# Design review: a nanobody against a Paenibacillus integrase

The starting design is a nanobody modelled against a mostly helical surface of a site-specific integrase from Paenibacillus. Nothing here was made or assayed: every structure and every effect on binding is a prediction.

Target sequence: MTKINELIEDFRLNQEILGREERYIDLCLFRLYRWEEFTVKVLGVAETEDVTPLHIKKYIQERQRVGKEVNRTINNNIATLKVFFQYLVNEELLMNRIIQCGGLEI

Starting nanobody: EVQLVESGGGLVQPGGSLRLSCAASDYTSGGYYHGWYRQAPGKGREFVAAIFFSGYTRYADSVKGRFTISRDNSKNTVYLQMNSLRAEDTAVYYCAAIDPRDDDYMYWGQGTQVTVSS

Folding the sequences together gives this model.
Amino acid sequence: MTKINELIEDFRLNQEILGREERYIDLCLFRLYRWEEFTVKVLGVAETEDVTPLHIKKYIQERQRVGKEVNRTINNNIATLKVFFQYLVNEELLMNRIIQCGGLEI
Amino acid sequence: EVQLVESGGGLVQPGGSLRLSCAASDYTSGGYYHGWYRQAPGKGREFVAAIFFSGYTRYADSVKGRFTISRDNSKNTVYLQMNSLRAEDTAVYYCAAIDPRDDDYMYWGQGTQVTVSS
């Protein structure tokens, strides 16, 4: 099992190799590490394979509850999580397809 | 609008120390992501260190153990303490911030030059 923060670093390197703009990468990392902090410290989940759709929903609810973010910012966070988990699935770093929800829930 | 002003750069010998400051204006203290980035001549801008709104910190591998980011919310100021400086640390250092309520945009300071040379 691999720690969430280690896979976020793998994602960063991948995005750099693909030639993504540095500012785009920085925004993705900001969103991913904010999610990782909540997931580890509040939900007690440190391993990416242990993350469930319910954990993602709890994170989104927390962002909504603390309550001053524009809807676009919440949507950007969801989109970044989807990109990250799709990367993990594509690289066979995650065998669980928890983010492939077909437009239902995360 | 968020405005950021860096200070504390300069010329230092290898093994020396510098403390960079980033004064922020036009927003309430706390709750923002702050980062330090650097750009050496002819190279792209690279991540150095960040402090998240929770106080969680991250560092580039090349600076771990030598650099420390911190924040004083009462002064709206973020610091980068740089110890054991090396020639490869020579760069323009930029402070950055993200408003967590509208995170499409990263605000940048003007940069401060750090030169590590004998």

Numbering runs sequentially along each chain, without an antibody scheme. The binder's Tyr33, Phe52, Phe53 and Ile98 gather around target Phe30. In CDR2, Ser54 hydrogen-bonds to target Glu37, and Arg58 pairs with target Glu9. In CDR3, Asp102, Asp103 and Asp104 form salt bridges with the target's Arg31 and Arg72. Each mutant is compared with the reference, the best design up to that point.

## CDR2 and the acidic stretch of CDR3

R58Y/D103T/D104Y ranks worse than the start. It removes the side chains that pair with target Glu9, Arg31 and Arg72, and the mutant cannot be placed reliably. Neutral replacements cannot form those salt bridges, which may explain the loss.

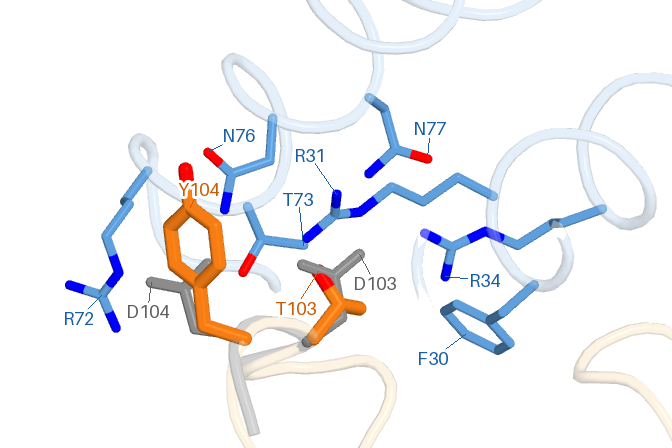
D103T/D104Y is laid onto the earlier pose near target Arg31, Arg72 and Asn77, with old side chains gray, new ones orange and target residues blue. Only one of the repeated predictions is pictured each time, with dashes for its possible hydrogen bonds; the text counts only contacts that most of the models share.

With F52Y/R101D/M106T, predicted affinity is higher, and this becomes the reference. Binder Tyr52 keeps the packing on target Phe30 and Tyr33, extends it to Asp26 and Leu29, and adds a hydrogen bond to Asp26. Thr106 trades methionine's packing for a hydrogen bond to target Arg23. Asp101 retains arginine's contacts, and its charge probably suits neighbouring target Lys68 better. Binder Arg58 also gains a salt bridge to target Glu22. The changes share the credit.

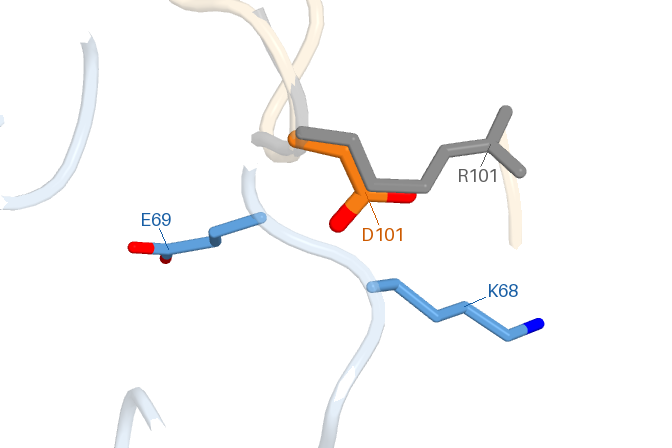
R101D is shown beside target Lys68 and Glu69.

Y52K/F53D/D101R is far inferior by the score and has no dependable pose. Lysine gives up the ring lying on target Phe30, aspartate replaces a ring packed against acidic target Glu37, and arginine restores a positive charge near target Lys68. Any of these could be costly.

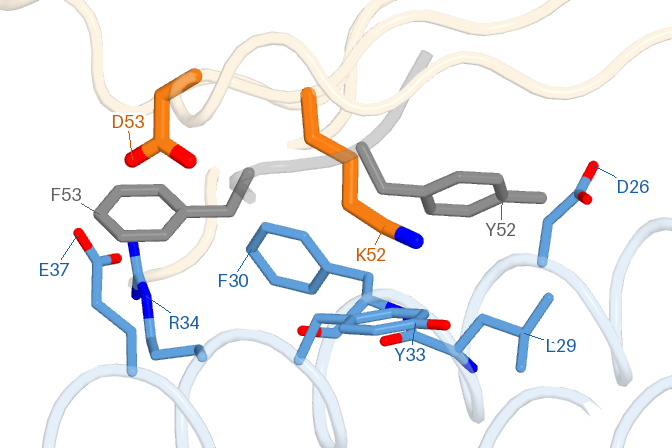
Y52K/F53D is shown with target Asp26, Phe30, Tyr33, Arg34 and Glu37.

D103G/T106R is expected to hurt badly. Binder Asp103 had bonded to target Arg31 and Asn77, and Thr106 to target Arg23. Neither replacement holds a steady contact, and the binder shifts. Glycine removes a likely anchor, while the new arginine may be repelled by target Arg23.

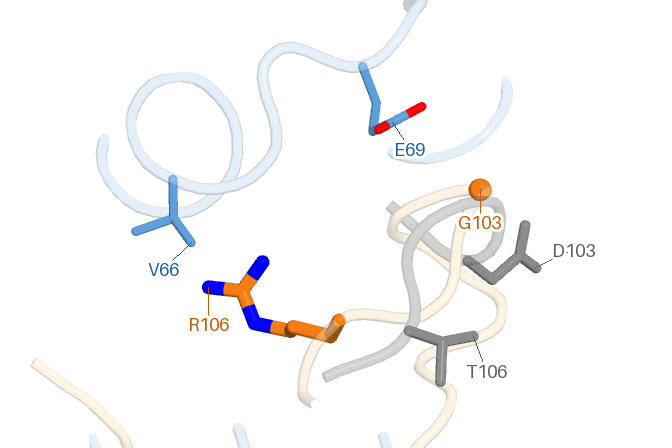
D103G/T106R appears with target Val66 and Glu69, the old binder laid onto the new pose.

Y52Q/R58K ranks much worse, and its placement is uncertain. In the reference, binder Arg58 bridges target Glu16, Glu22 and Asp26. Lysine keeps the charge but offers fewer hydrogen-bond donors, and glutamine probably cannot cover the surface that binder Tyr52 does.

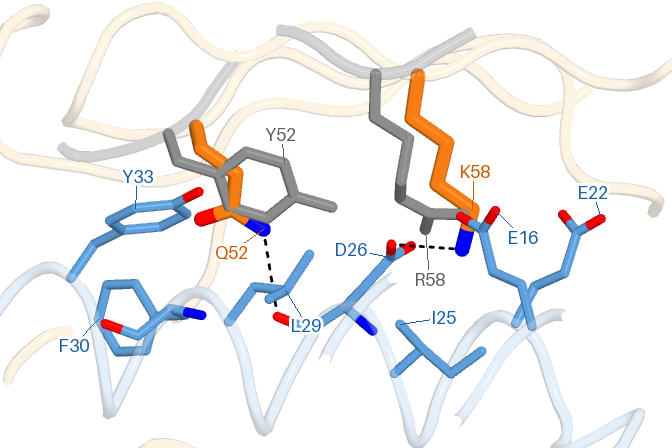
Y52Q/R58K is shown with target Glu16, Glu22, Asp26, Phe30 and Tyr33.

Predicted affinity is far lower for P100D/D104W, which also lacks a settled pose. Binder Pro100 had a backbone hydrogen bond to target Arg34, while Asp104 only grazed target Arg31, Arg72 and Asn76. Such light contacts do not explain the drop, though a bulky tryptophan may fit poorly in that polar spot.

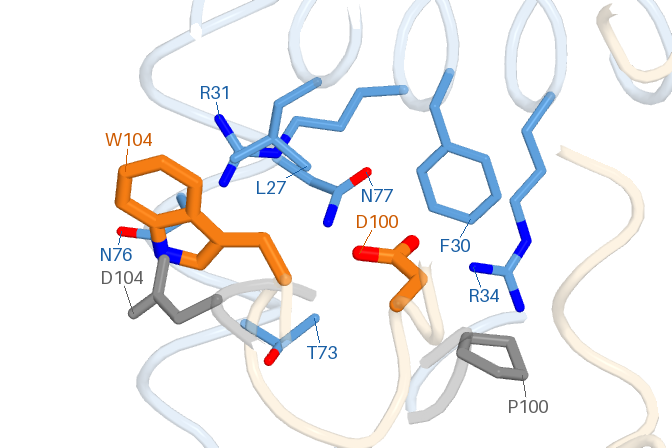
P100D/D104W is laid onto the earlier pose near target Phe30, Arg31, Arg34 and Asn76.

## Around target Phe30, Tyr33 and Arg34

H34M/Y56Q ranks better and is carried forward. Binder position 34 has no steady target contact before or after, and Gln56 packs on target Tyr33 as the tyrosine did. Binder Asp101 even loses a backbone hydrogen bond to target Val70, so the contacts leave the gain unexplained.

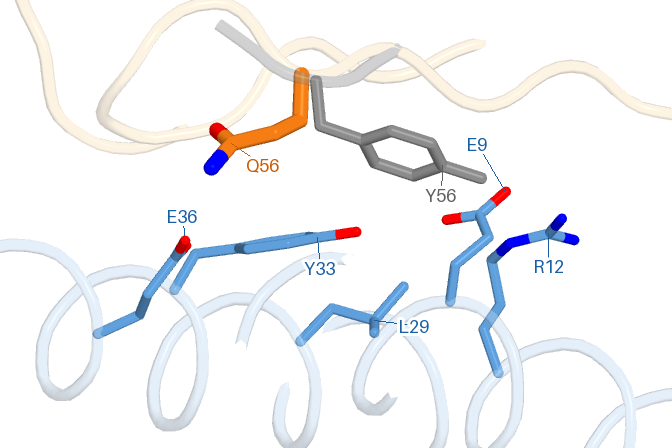
Y56Q is shown with target Arg12, Leu29, Tyr33 and Glu36.

F53G/P100D is superior by the score and becomes the reference. Binder Asp100 forms a salt bridge with target Arg34, which proline could not, and a backbone hydrogen bond to target Arg63. Gly53 gives up most of the packing on target Glu37, and binder Ser54 loses its bond there, but binder Tyr32 now packs on target Phe30 and Arg34. Removing the ring may make room for this. P100D has now appeared with opposite outcomes, so its companion changes matter.

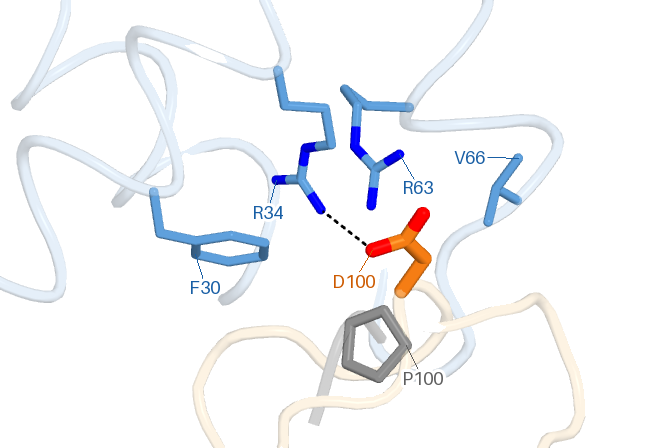
P100D is shown with target Phe30, Arg34, Arg63 and Val66.

D103E/T106E ranks far worse, despite creating a salt bridge from binder Glu106 to target Arg23. Glu103 keeps aspartate's links to target Arg31, Arg34 and Asn77, but loses Arg63 and comes close to the like charge of Glu69. Binder Tyr37 and Asp104 also lose packing. The likely lesson is that reach matters as well as charge.

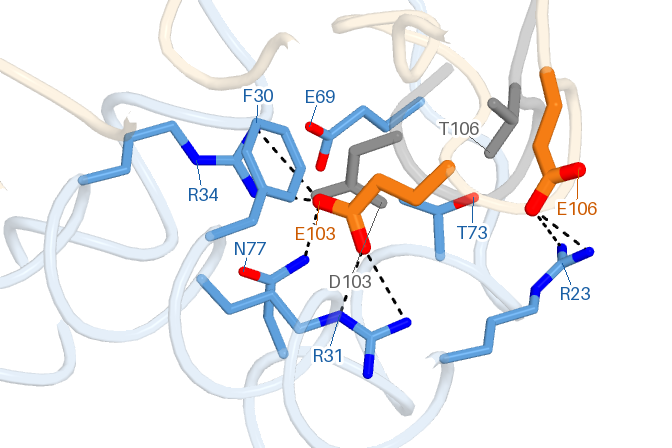
D103E/T106E is shown with target Arg23, Arg31, Arg34, Glu69 and Asn77.

G31I/Q56G leaves predicted affinity about level, and the reference stays. Binder position 31 remains without steady contact, and Gly56 gives up the packing on target Tyr33, apparently at little cost. Binder Asp104 gains a hydrogen bond to target Thr73, while Asp102 loses its salt bridge to target Arg72.

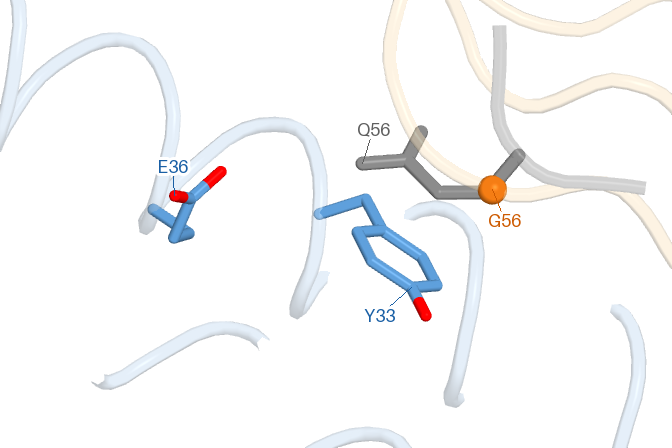
Q56G is shown with target Tyr33 and Glu36.

I98V/D103L is expected to hurt severely, and no reliable pose emerges. Valine shortens a side chain resting on target Phe30. Leucine is close to aspartate in shape but cannot pair with target Arg31, Arg34 or Arg63, plausibly the greater loss.

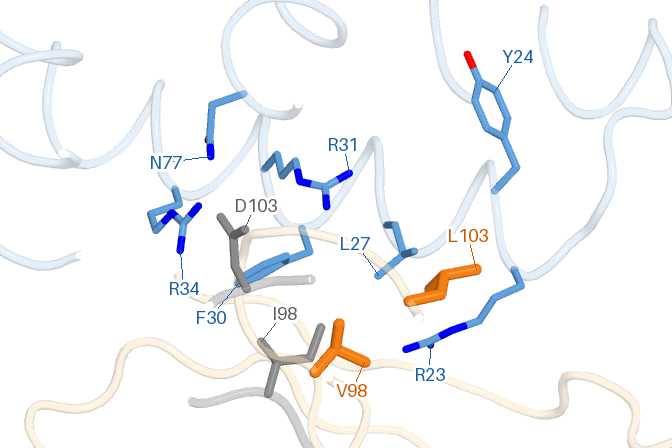
I98V/D103L is laid onto the earlier pose near target Phe30, Arg31, Arg34 and Asn77.

For Y33R/D100P, predicted affinity is much lower. Binder Arg33 still packs on target Phe30 and turns tyrosine's hydrogen bond to target Asp26 into a salt bridge. However, Pro100 gives up the bonds to target Arg34 and Arg63, and binder Tyr32, Tyr37 and Thr106 each lose a contact. One new ion pair does not seem to repay these losses.

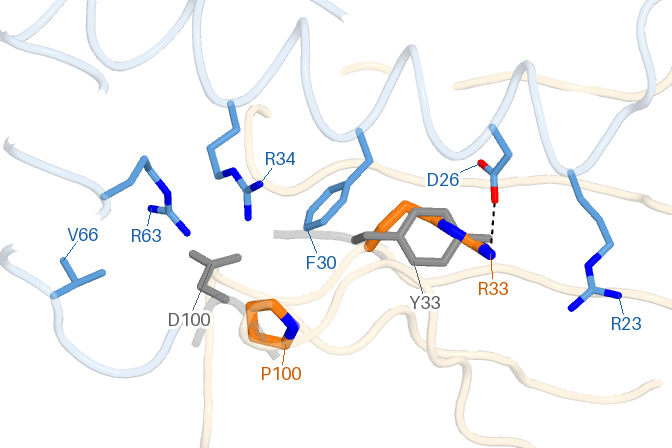
Y33R/D100P is shown with target Arg23, Asp26, Phe30, Arg34 and Arg63.

## The CDR2 face and its neighbours

G31I/Q56G/T57I ranks better and takes over as the reference. It differs from the neutral G31I/Q56G mutant only by T57I, which therefore makes the difference in this background. Gly56 merely brushes target Tyr33, and neither Ile31 nor position 57, old or new, has a steady contact. The effect is presumably indirect, perhaps through the shape of CDR2: binder Ser54 now hydrogen-bonds to target Glu37 and Lys41. Binder Asp61 also ends up near the like charge of target Glu16.

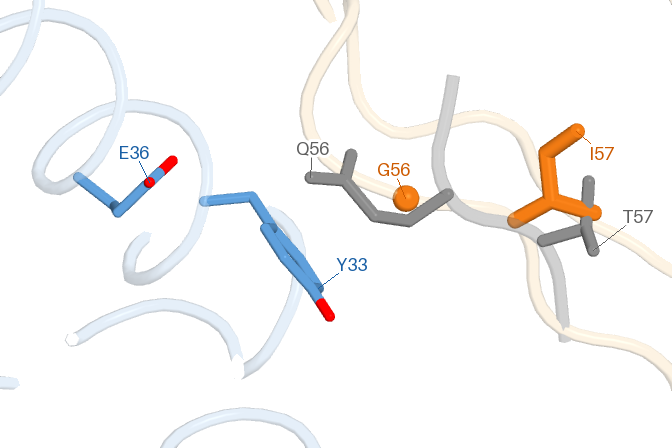
Q56G/T57I is shown with target Tyr33 and Glu36.

R58Y/D100S/D103G is greatly inferior by the score, with no trustworthy placement. It removes binder Arg58's salt bridges to target Glu16 and Glu22, along with both aspartates facing target Arg34 and Arg63. Charge pairing is thus probably lost at two separate sites.

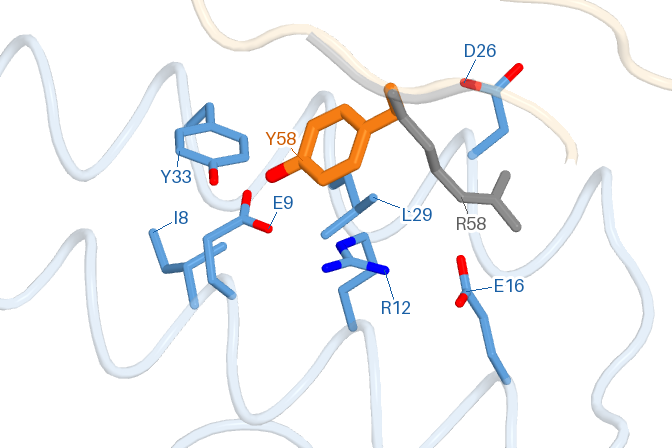
R58Y is laid onto the earlier pose near target Arg12, Glu16, Asp26 and Tyr33.

Y52R/G56F ranks far worse and cannot be positioned with confidence. Arginine could in principle pair with target Asp26, but may not reproduce tyrosine's packing on target Leu29, Phe30 and Tyr33. Phenylalanine adds bulk where glycine hardly met the target, although the starting design accommodated a ring there.

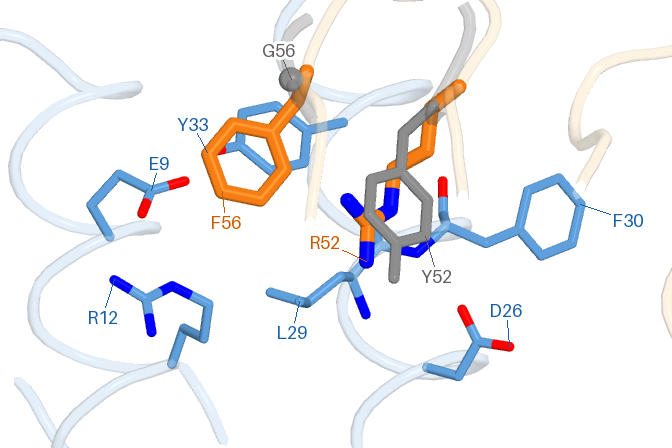
Y52R/G56F is laid onto the earlier pose near target Asp26, Leu29, Phe30 and Tyr33.

S54R/R58K lowers predicted affinity sharply and leaves the pose unresolved. Binder Ser54 had bonded to both target Glu37 and Lys41, and a long arginine may crowd that site or repel the lysine. Lys58 again replaces the arginine spanning target Glu16 and Glu22.

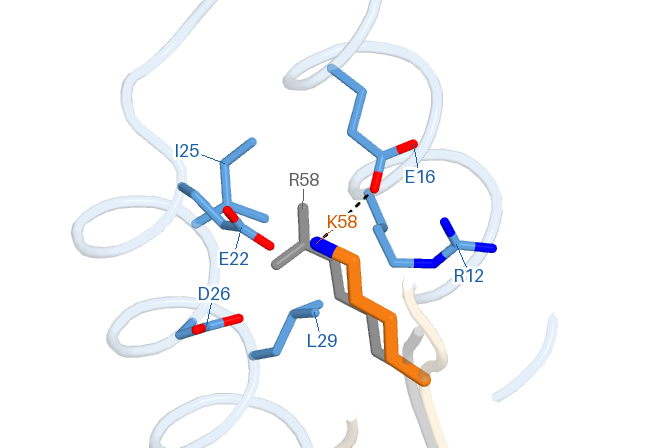
R58K is shown with target Arg12, Glu16, Glu22 and Asp26.

## The interface as a whole

The best design is the reference reached with G31I/Q56G/T57I. Relative to the start it carries G31I/H34M/F52Y/F53G/Y56G/T57I/P100D/R101D/M106T, ranks far better, and has a confidently predicted interface.

Final nanobody: EVQLVESGGGLVQPGGSLRLSCAASDYTSGIYYMGWYRQAPGKGREFVAAIYGSGGIRYADSVKGRFTISRDNSKNTVYLQMNSLRAEDTAVYYCAAIDDDDDDYTYWGQGTQVTVSS

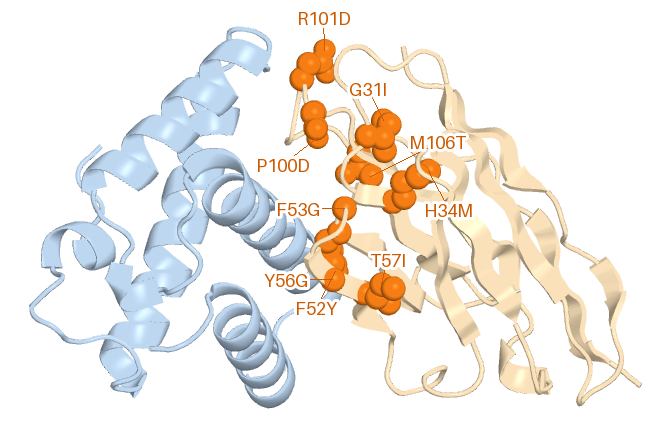
The final complex is shown with the target pale blue, the binder pale orange and side chains that differ from the start as orange spheres.

The predictions favor an aromatic and aliphatic core around target Phe30, supplied by binder Tyr32, Tyr33, Tyr52 and Ile98. Tyrosine suits this surface because it can both pack and hydrogen-bond, and binder Tyr33, Tyr37 and Tyr52 all bond to target Asp26.

Around that core, they favor short side chains matched to the local charge. Binder Asp100 and Asp103 meet target Arg34 and Arg63, Asp104 meets target Arg31, and Asp101 meets target Lys68. The acidic patch at target Glu16 and Glu22 takes the longer binder Arg58. Small hydroxyl residues serve at binder 54 and 106, while glycine is acceptable at 53 and 56, and isoleucine helps at 57.

The predictions argue against replacing binder Asp103 or Arg58, even with a residue of the same charge. They also disfavor a non-aromatic residue at 52, a large ring at 104, and long charged side chains at 54 or 106. These cautions all come from mutants with several changes, so each is an inference.